# Nanobody mutations against a bacterial CinA family protein

Target, CinA family protein: MDELVKKLIANNLTIASCESLTGGLFAASLTKVSGVSKVYKGSLITYQNDAKIRLLGLFNEEIGRYGVISEYTASFMALKTKELLDVDIALSFTGNAGPDTLEGKKVGLVYIGICIKDKIKVFECNFNGNRDEIRNQSIDFAKKILLDYLSGKDLI

Starting nanobody, numbered sequentially along the chain: QVQLVETGGGLVQAGGSLRLSCAASGSTLSGYFMGWFRQAPGKEREFVATIYWNTDFTYYADSVKGRFTISRDNGKNMVYLQMHSLKPEDTAIYYCAANKGGGLTVPSRATYWGQGTQVTVSS

Predicted starting complex, target first:
């Protein structure tokens, strides 16, 4: 996280997250870094469906149709968080950390959304391991994608 | 108040292409989800595609994914639906729709509707 925060500061880019399965772990990992308040504005923890409805305006029929573990929900989480917190970069994390299947979807299925400027991309990830490992892999994946973007790679 | 006017409907052979246009007037579209819905005879109005005005976010019904592309022209306040590889089952009245602040993948979310444009795909 130190490298990510340094690059965000150097590029004068602000960041936020919308976290479901990760429960704030991205924010907690990021805020361990000294000086992070220059670039980190905050996060929305939308753990339950009702929190997604109330904080983001996700519609209940859409949750019923697509589920919250979906490309659609990850996209919606990222784009709404970017606008609500007025940041340059917003991340979203929604998926199944286990141990049971959710929405008929396997353990380790995680959608990670990134909204930067007027672009949005969602990565469908299939992580292995227990609940803690899946949550940590989600954070590591998002960090890797952000570092690649900030290094000039055309990933978004 | 947002007013929406669709154009570009018509008759096309199966496998053909067609581009629908939706002109929006009466407000800026910043913060709006724009979309296309369609209604075949005797069926309910169904979601086709949506786009968020402020980003490149798009989302498609499974039945059209890979064949249809929704896009926008910010300067002209226009939304488009480019349709390729058309099938007889794509025959419907196509409606442009808009909703501010929330997603637009179900008809009940639409605040504004256009009058519709007929698309007929012959075999």
């Amino acid at each position: 996280m130190d490298e990510l925060v340094k690059k965000l500061i150097a590029n004068n880019l602000t960041i936020a997250s919308c976290e479901s399965l990760t429960g704030g772990l991205f924010a907690a990992s990021l805020t361990k870094v000294s000086g992070v308040s220059k670039v980190y504005k905050g996060s929305l923890i939308t753990y339950q469906n009702d929190a997604k409805i109330r904080l983001l305006g996700l519609f209940n029929e859409e949750i019923g149709r697509y589920g919250v573990i979906s490309e659609y929900t990850a996209s919606f989480m990222a784009l709404k968080t970017k606008e609500l917190l007025d940041v340059d970069i917003a991340l979203s994390f929604t998926g199944n950390a286990g141990p049971d299947t959710l929405e008929g979807k396997k353990v380790g299925l995680v959608y990670i959304g990134i909204c930067i400027k007027d672009k949005i991309k969602v990565f469908e990830c299939n992580f292995n391991g227990n609940r803690d490992e899946i949550r940590n892999q989600s954070i590591d994946f998002a960090k890797k994608i952000l570092l690649d973007y900030l290094s000039g790679k055309d990933l978004i | 108040q947002v007013q929406l006017v669709e154009t570009g409907g018509g008759l096309v052979q199966a496998g053909g292409s067609l581009r629908l246009s939706c002109a929006a007037s009466g407000s800026t579209l910043s913060g709006y989800f724009m979309g296309w819905f369609r209604q075949a005879p005797g069926k309910e109005r169904e979601f086709v595609a949506t786009i968020y005005w402020n980003t490149d976010f798009t989302y498609y019904a499974d039945s059209v994914k890979g064949r249809f592309t929704i896009s926008r022209d910010n300067g002209k306040n226009m939304v488009y639906l480019q349709m390729h590889s058309l099938k007889p089952e794509d025959t419907a009245i196509y409606y442009c729709a808009a909703n501010k602040g929330g997603g637009l993948t179900v008809p009940s979310r639409a605040t504004y509707w256009g009058q519709g444009t007929q698309v007929t795909v012959s075999s």

All structures and outcomes here are computed predictions, and none comes from an assay.

## Step 1: R109K

Consider R109K in CDR3, which is predicted to improve binding greatly. The binder's arginine rests against F59 in a target loop. Lysine keeps that contact and adds a salt bridge to target E61. Both side chains are positive, so the gain may reflect how well the shorter lysine places its charge. R109K is carried forward into the incumbent, the best design so far.

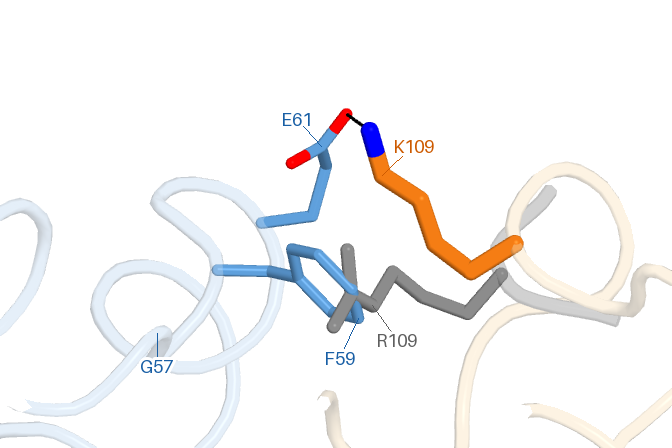
R109K beside target G57, F59 and E61, with the old side chain in gray, the new one in orange and target residues in blue. Here and below, any dashes link polar atoms that lie close in one sampled model; the text follows the consensus of the predictions, so the two can differ.

## Step 2: L104Y

For L104Y in CDR3, the predicted consequence for complex formation is a large loss. The leucine only grazes target E62 and Y72, yet the tyrosine variant cannot be placed reliably on the target. The ring may be too bulky, although such light contacts do not establish a cause. L104 stays.

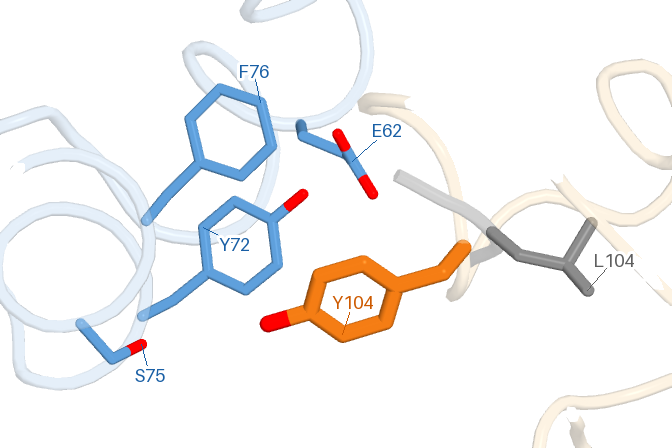
L104Y with target E62, Y72, S75 and F76.

## Step 3: F33R

The F33R variant's predicted affinity sinks far below the incumbent's. In CDR1, the binder's F33 lies against F76 and L79 on a target helix. With arginine, the model finds no dependable binding arrangement, plausibly because a charged group replaces a ring on a hydrophobic surface. The mutation is dropped.

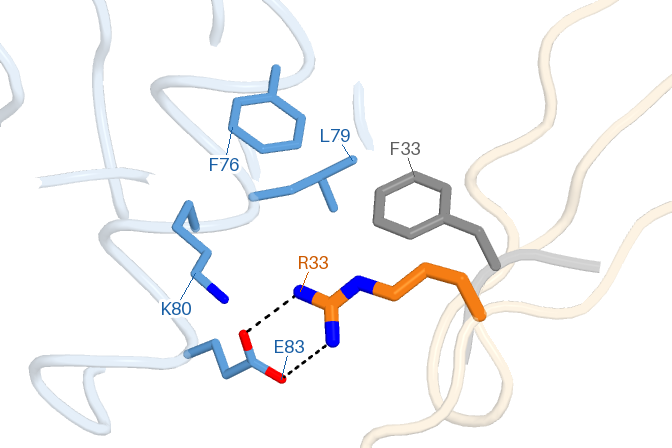
F33R with target F76, L79, K80 and E83.

## Step 4: Y59R

Consider Y59R in CDR2, which tends to worsen modelled binding. The binder's tyrosine contacts target Y66 and Y72. Arginine keeps Y72 and forms a salt bridge with target E71, but gives up Y66. Elsewhere, binder T105 loses both target tyrosines, and the bridge from binder K109 to target E61 disappears. The new charge pair apparently fails to offset these losses, and Y59 is retained.

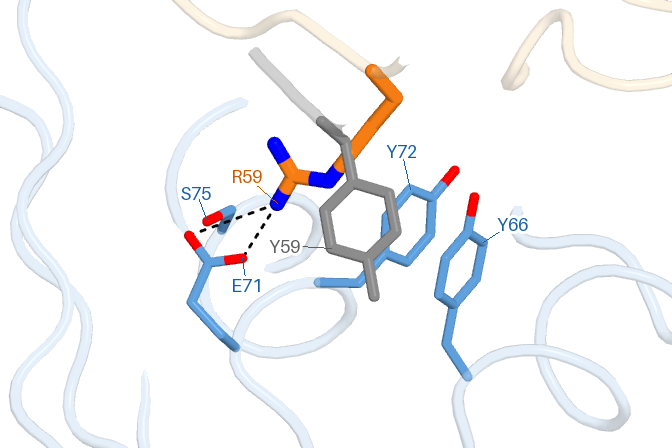
Y59R with target Y66, E71, Y72 and S75.

## Step 5: D56G

D56G in CDR2 brings a large predicted loss in complex formation. The binder's D56 makes a backbone-to-backbone hydrogen bond with target D118, leans on K119 and hydrogen bonds to the backbone of I120, in a target strand. The glycine variant has no reliable placement. Removing the side chain and loosening the backbone probably undermine this anchor together, so D56 is kept.

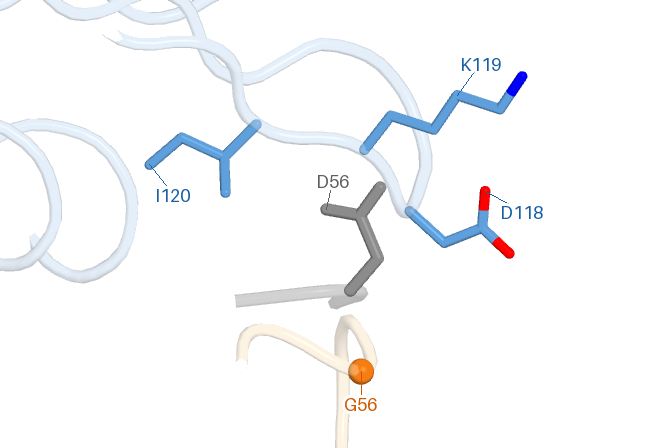
D56G with target D118, K119 and I120.

## Step 6: T105S

The computed affinity of the T105S variant falls well short of the incumbent's. This CDR3 threonine hydrogen bonds to target E62, bonds through its backbone to R65, and sits against Y66 and Y72. Serine preserves the E62 bond and the Y66 contact but loses R65 and Y72. The threonine methyl group may fill space and steady the loop in a way the hydroxyl alone cannot. T105 stays.

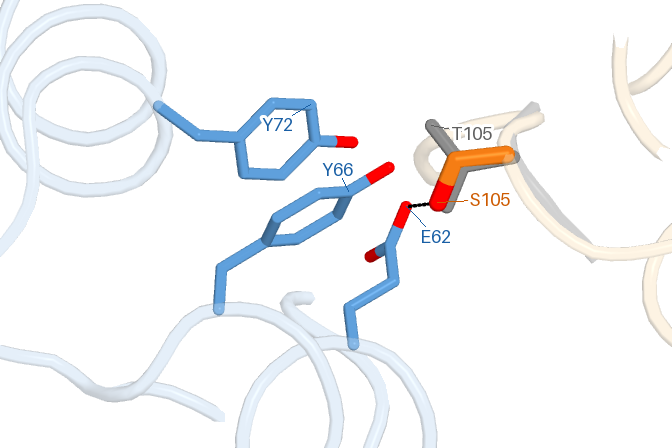
T105S with target E62, Y66 and Y72.

## Step 7: Y52F

Consider Y52F in CDR2, which is expected to weaken binding sharply. The binder's tyrosine touches target L79 and hydrogen bonds to E83. Phenylalanine lacks only the hydroxyl, yet the modelled complex becomes uncertain. This suggests that a polar tip matters beside the acidic E83, and the mutation is set aside.

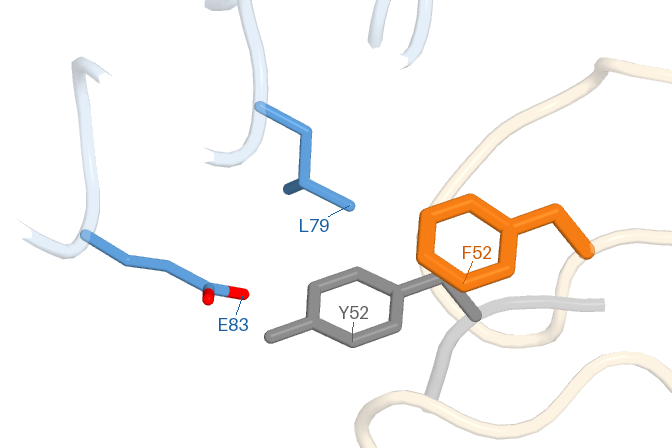
Y52F with target L79 and E83.

## Step 8: Y59M

For Y59M, the computed effect on complex formation is a loss. Methionine contacts target Y66 and Y72, as the binder's tyrosine does. However, binder T105 again parts from those tyrosines, and binder K109 loses its salt bridge to target E61. A long, flexible side chain here may support the neighbouring CDR3 contacts less well. The incumbent is unchanged.

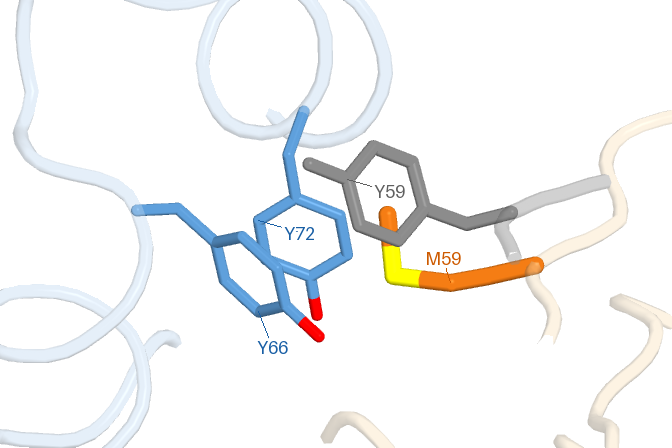
Y59M with target Y66 and Y72.

## Step 9: V106F

The V106F variant's predicted affinity rises above the incumbent's. In the incumbent, this CDR3 valine makes only marginal contact with target E61, E62 and R65. Phenylalanine settles against all of them. These helical residues have charged tips but nonpolar stems, which a broad ring can probably cover better than valine can. V106F joins R109K in the incumbent.

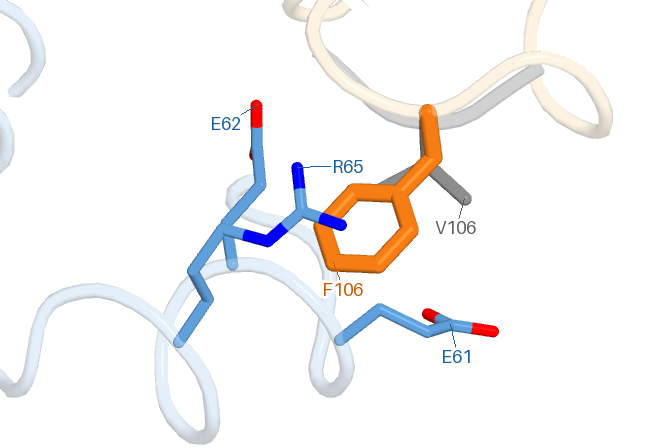
V106F with target E61, E62 and R65.

## Step 10: F33D

Consider F33D in CDR1, which tends to worsen predicted binding severely. The binder's ring contacts target F76 and L79, whereas the aspartate variant yields no trustworthy complex. Since both charges fare badly here, the likely requirement is a nonpolar surface facing the target helix. F33 is retained.

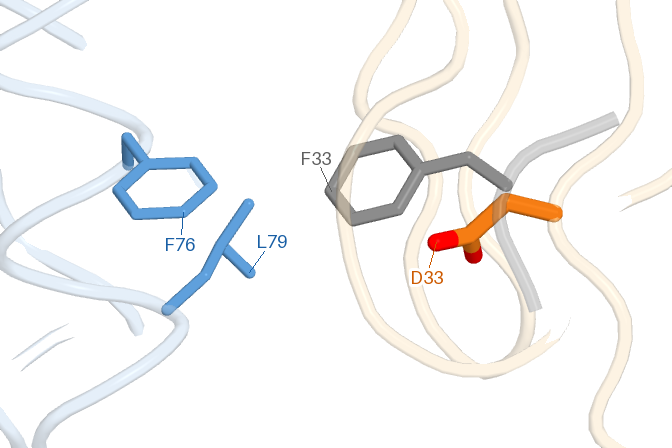
F33D with target F76 and L79.

## Step 11: Y59L

Y59L in CDR2 gives a predicted gain in complex formation. Leucine keeps the tyrosine's contacts with target Y66 and Y72. Nearby, binder T55 gains contact with target L79, while binder N54 loses its hydrogen bond to target E83.

A compact, branched side chain may fit here better than tyrosine, methionine or arginine. The contacts alone do not explain the gain, however, and only leucine is tested with binder F106 present. Y59L is carried forward, making the incumbent R109K/V106F/Y59L.

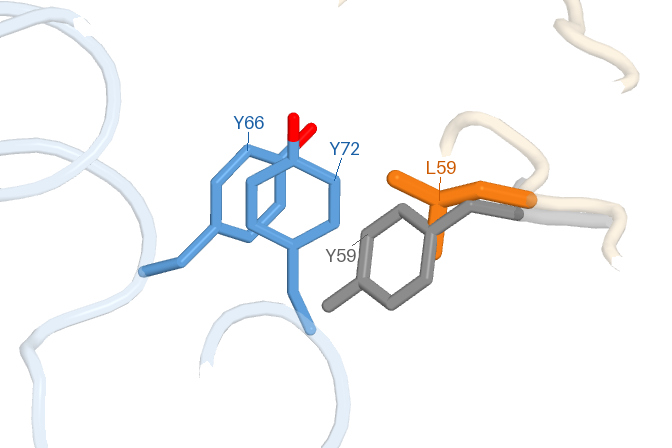
Y59L with target Y66 and Y72.

## Step 12: F106S

The F106S variant's modelled affinity drops far beneath the incumbent's. Where the CDR3 ring covers target E61, E62 and R65, serine merely brushes E61. Other contacts also go: binder T55 with target L79, binder F57 with target I120, and the backbone bond from binder T105 to target R65. The ring therefore seems to help seat both CDR2 and CDR3, and it is kept.

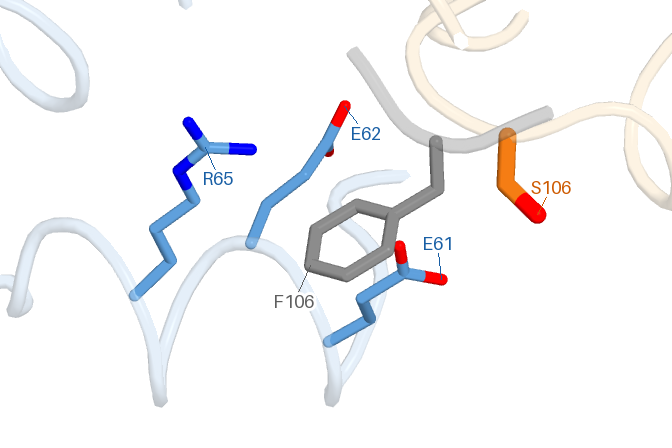
F106S with target E61, E62 and R65.

## Step 13: F57V

Consider F57V in CDR2, which is computed to weaken binding greatly. The binder's phenylalanine reaches helical Y72, S75 and L79 of the target as well as I120 on a strand. With valine, the binder's position is left in doubt. Valine is hydrophobic but probably too short to span this site, so F57 stays.

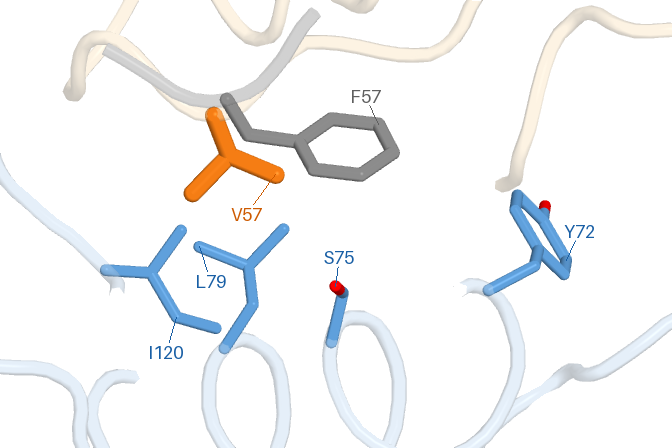
F57V with target Y72, S75, L79 and I120.

## Step 14: F57R

For F57R, the expected consequence for complex formation is a heavy loss. No credible arrangement emerges to replace the ring's contacts with target Y72, S75, L79 and I120. Arginine has length but brings charge into a largely nonpolar site. Together with valine, it suggests that both bulk and hydrophobicity are needed. The mutation is discarded.

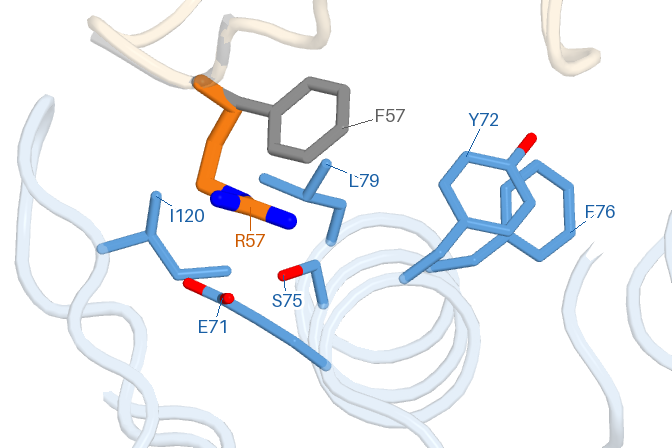
The F57R variant laid onto the earlier design's pose, with target E71, Y72, S75, F76, L79 and I120.

## Step 15: F106A

The F106A variant's predicted affinity lies far below the incumbent's. Alanine gives up the ring's contacts with target E62 and R65 and hardly reaches E61. Binder F33 gains contact with target L79, but binder T55 loses it, and binder T105 loses both Y66 and its backbone bond to R65 on the target. Alanine and serine fare similarly, which points to lost size more than to polarity. F106 is retained.

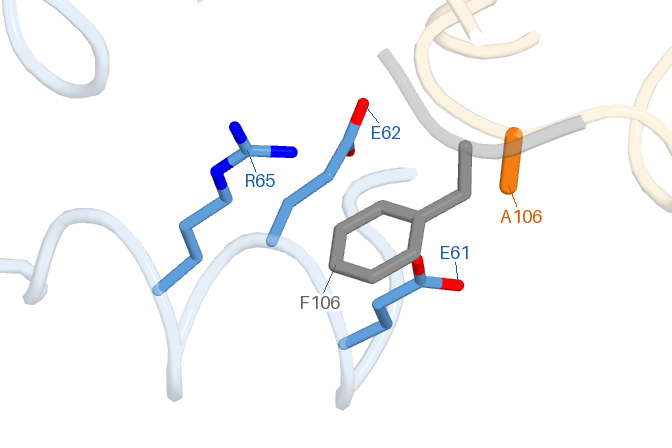
F106A with target E61, E62 and R65.

## Final design: R109K/V106F/Y59L

The best design overall carries these three mutations. Its interface is modelled with confidence, and it is predicted to bind far better than the starting nanobody.

Final sequence: QVQLVETGGGLVQAGGSLRLSCAASGSTLSGYFMGWFRQAPGKEREFVATIYWNTDFTLYADSVKGRFTISRDNGKNMVYLQMHSLKPEDTAIYYCAANKGGGLTFPSKATYWGQGTQVTVSS

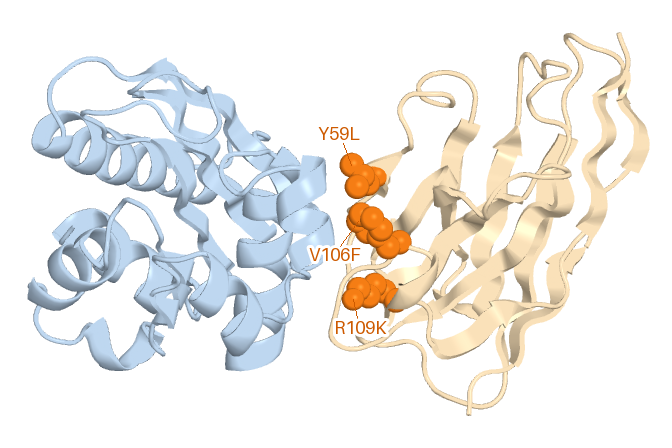
The whole final complex, with the target in pale blue, the binder in pale orange and side chains that differ from the start as orange spheres.

## What the target wants from a binder

The predictions favor hydrophobic coverage of the target's helical surface. This comes from binder F57 across target Y72, S75, L79 and I120, binder F33 against target F76, and a compact leucine at binder position 59 against target Y66 and Y72. At target E61, E62 and R65, they favor a large ring at binder position 106, with lysine at 109 touching target F59 and pairing with E61.

They also favor keeping the binder's polar anchors: D56 along target D118 to I120, and T105 at target E62 and R65. Binder Y52, against target L79, is preferred to phenylalanine, although its hydrogen bond to E83 is absent from the final model. Binder G101 bonds through its backbone to target K80 but is untested.

On the binder, the predictions argue against charge at 33, arginine at 57 or 59, methionine at 59, tyrosine at 104, and smaller side chains at 56, 57, 105 or 106. A new salt bridge appears worthwhile only when the surrounding contacts survive.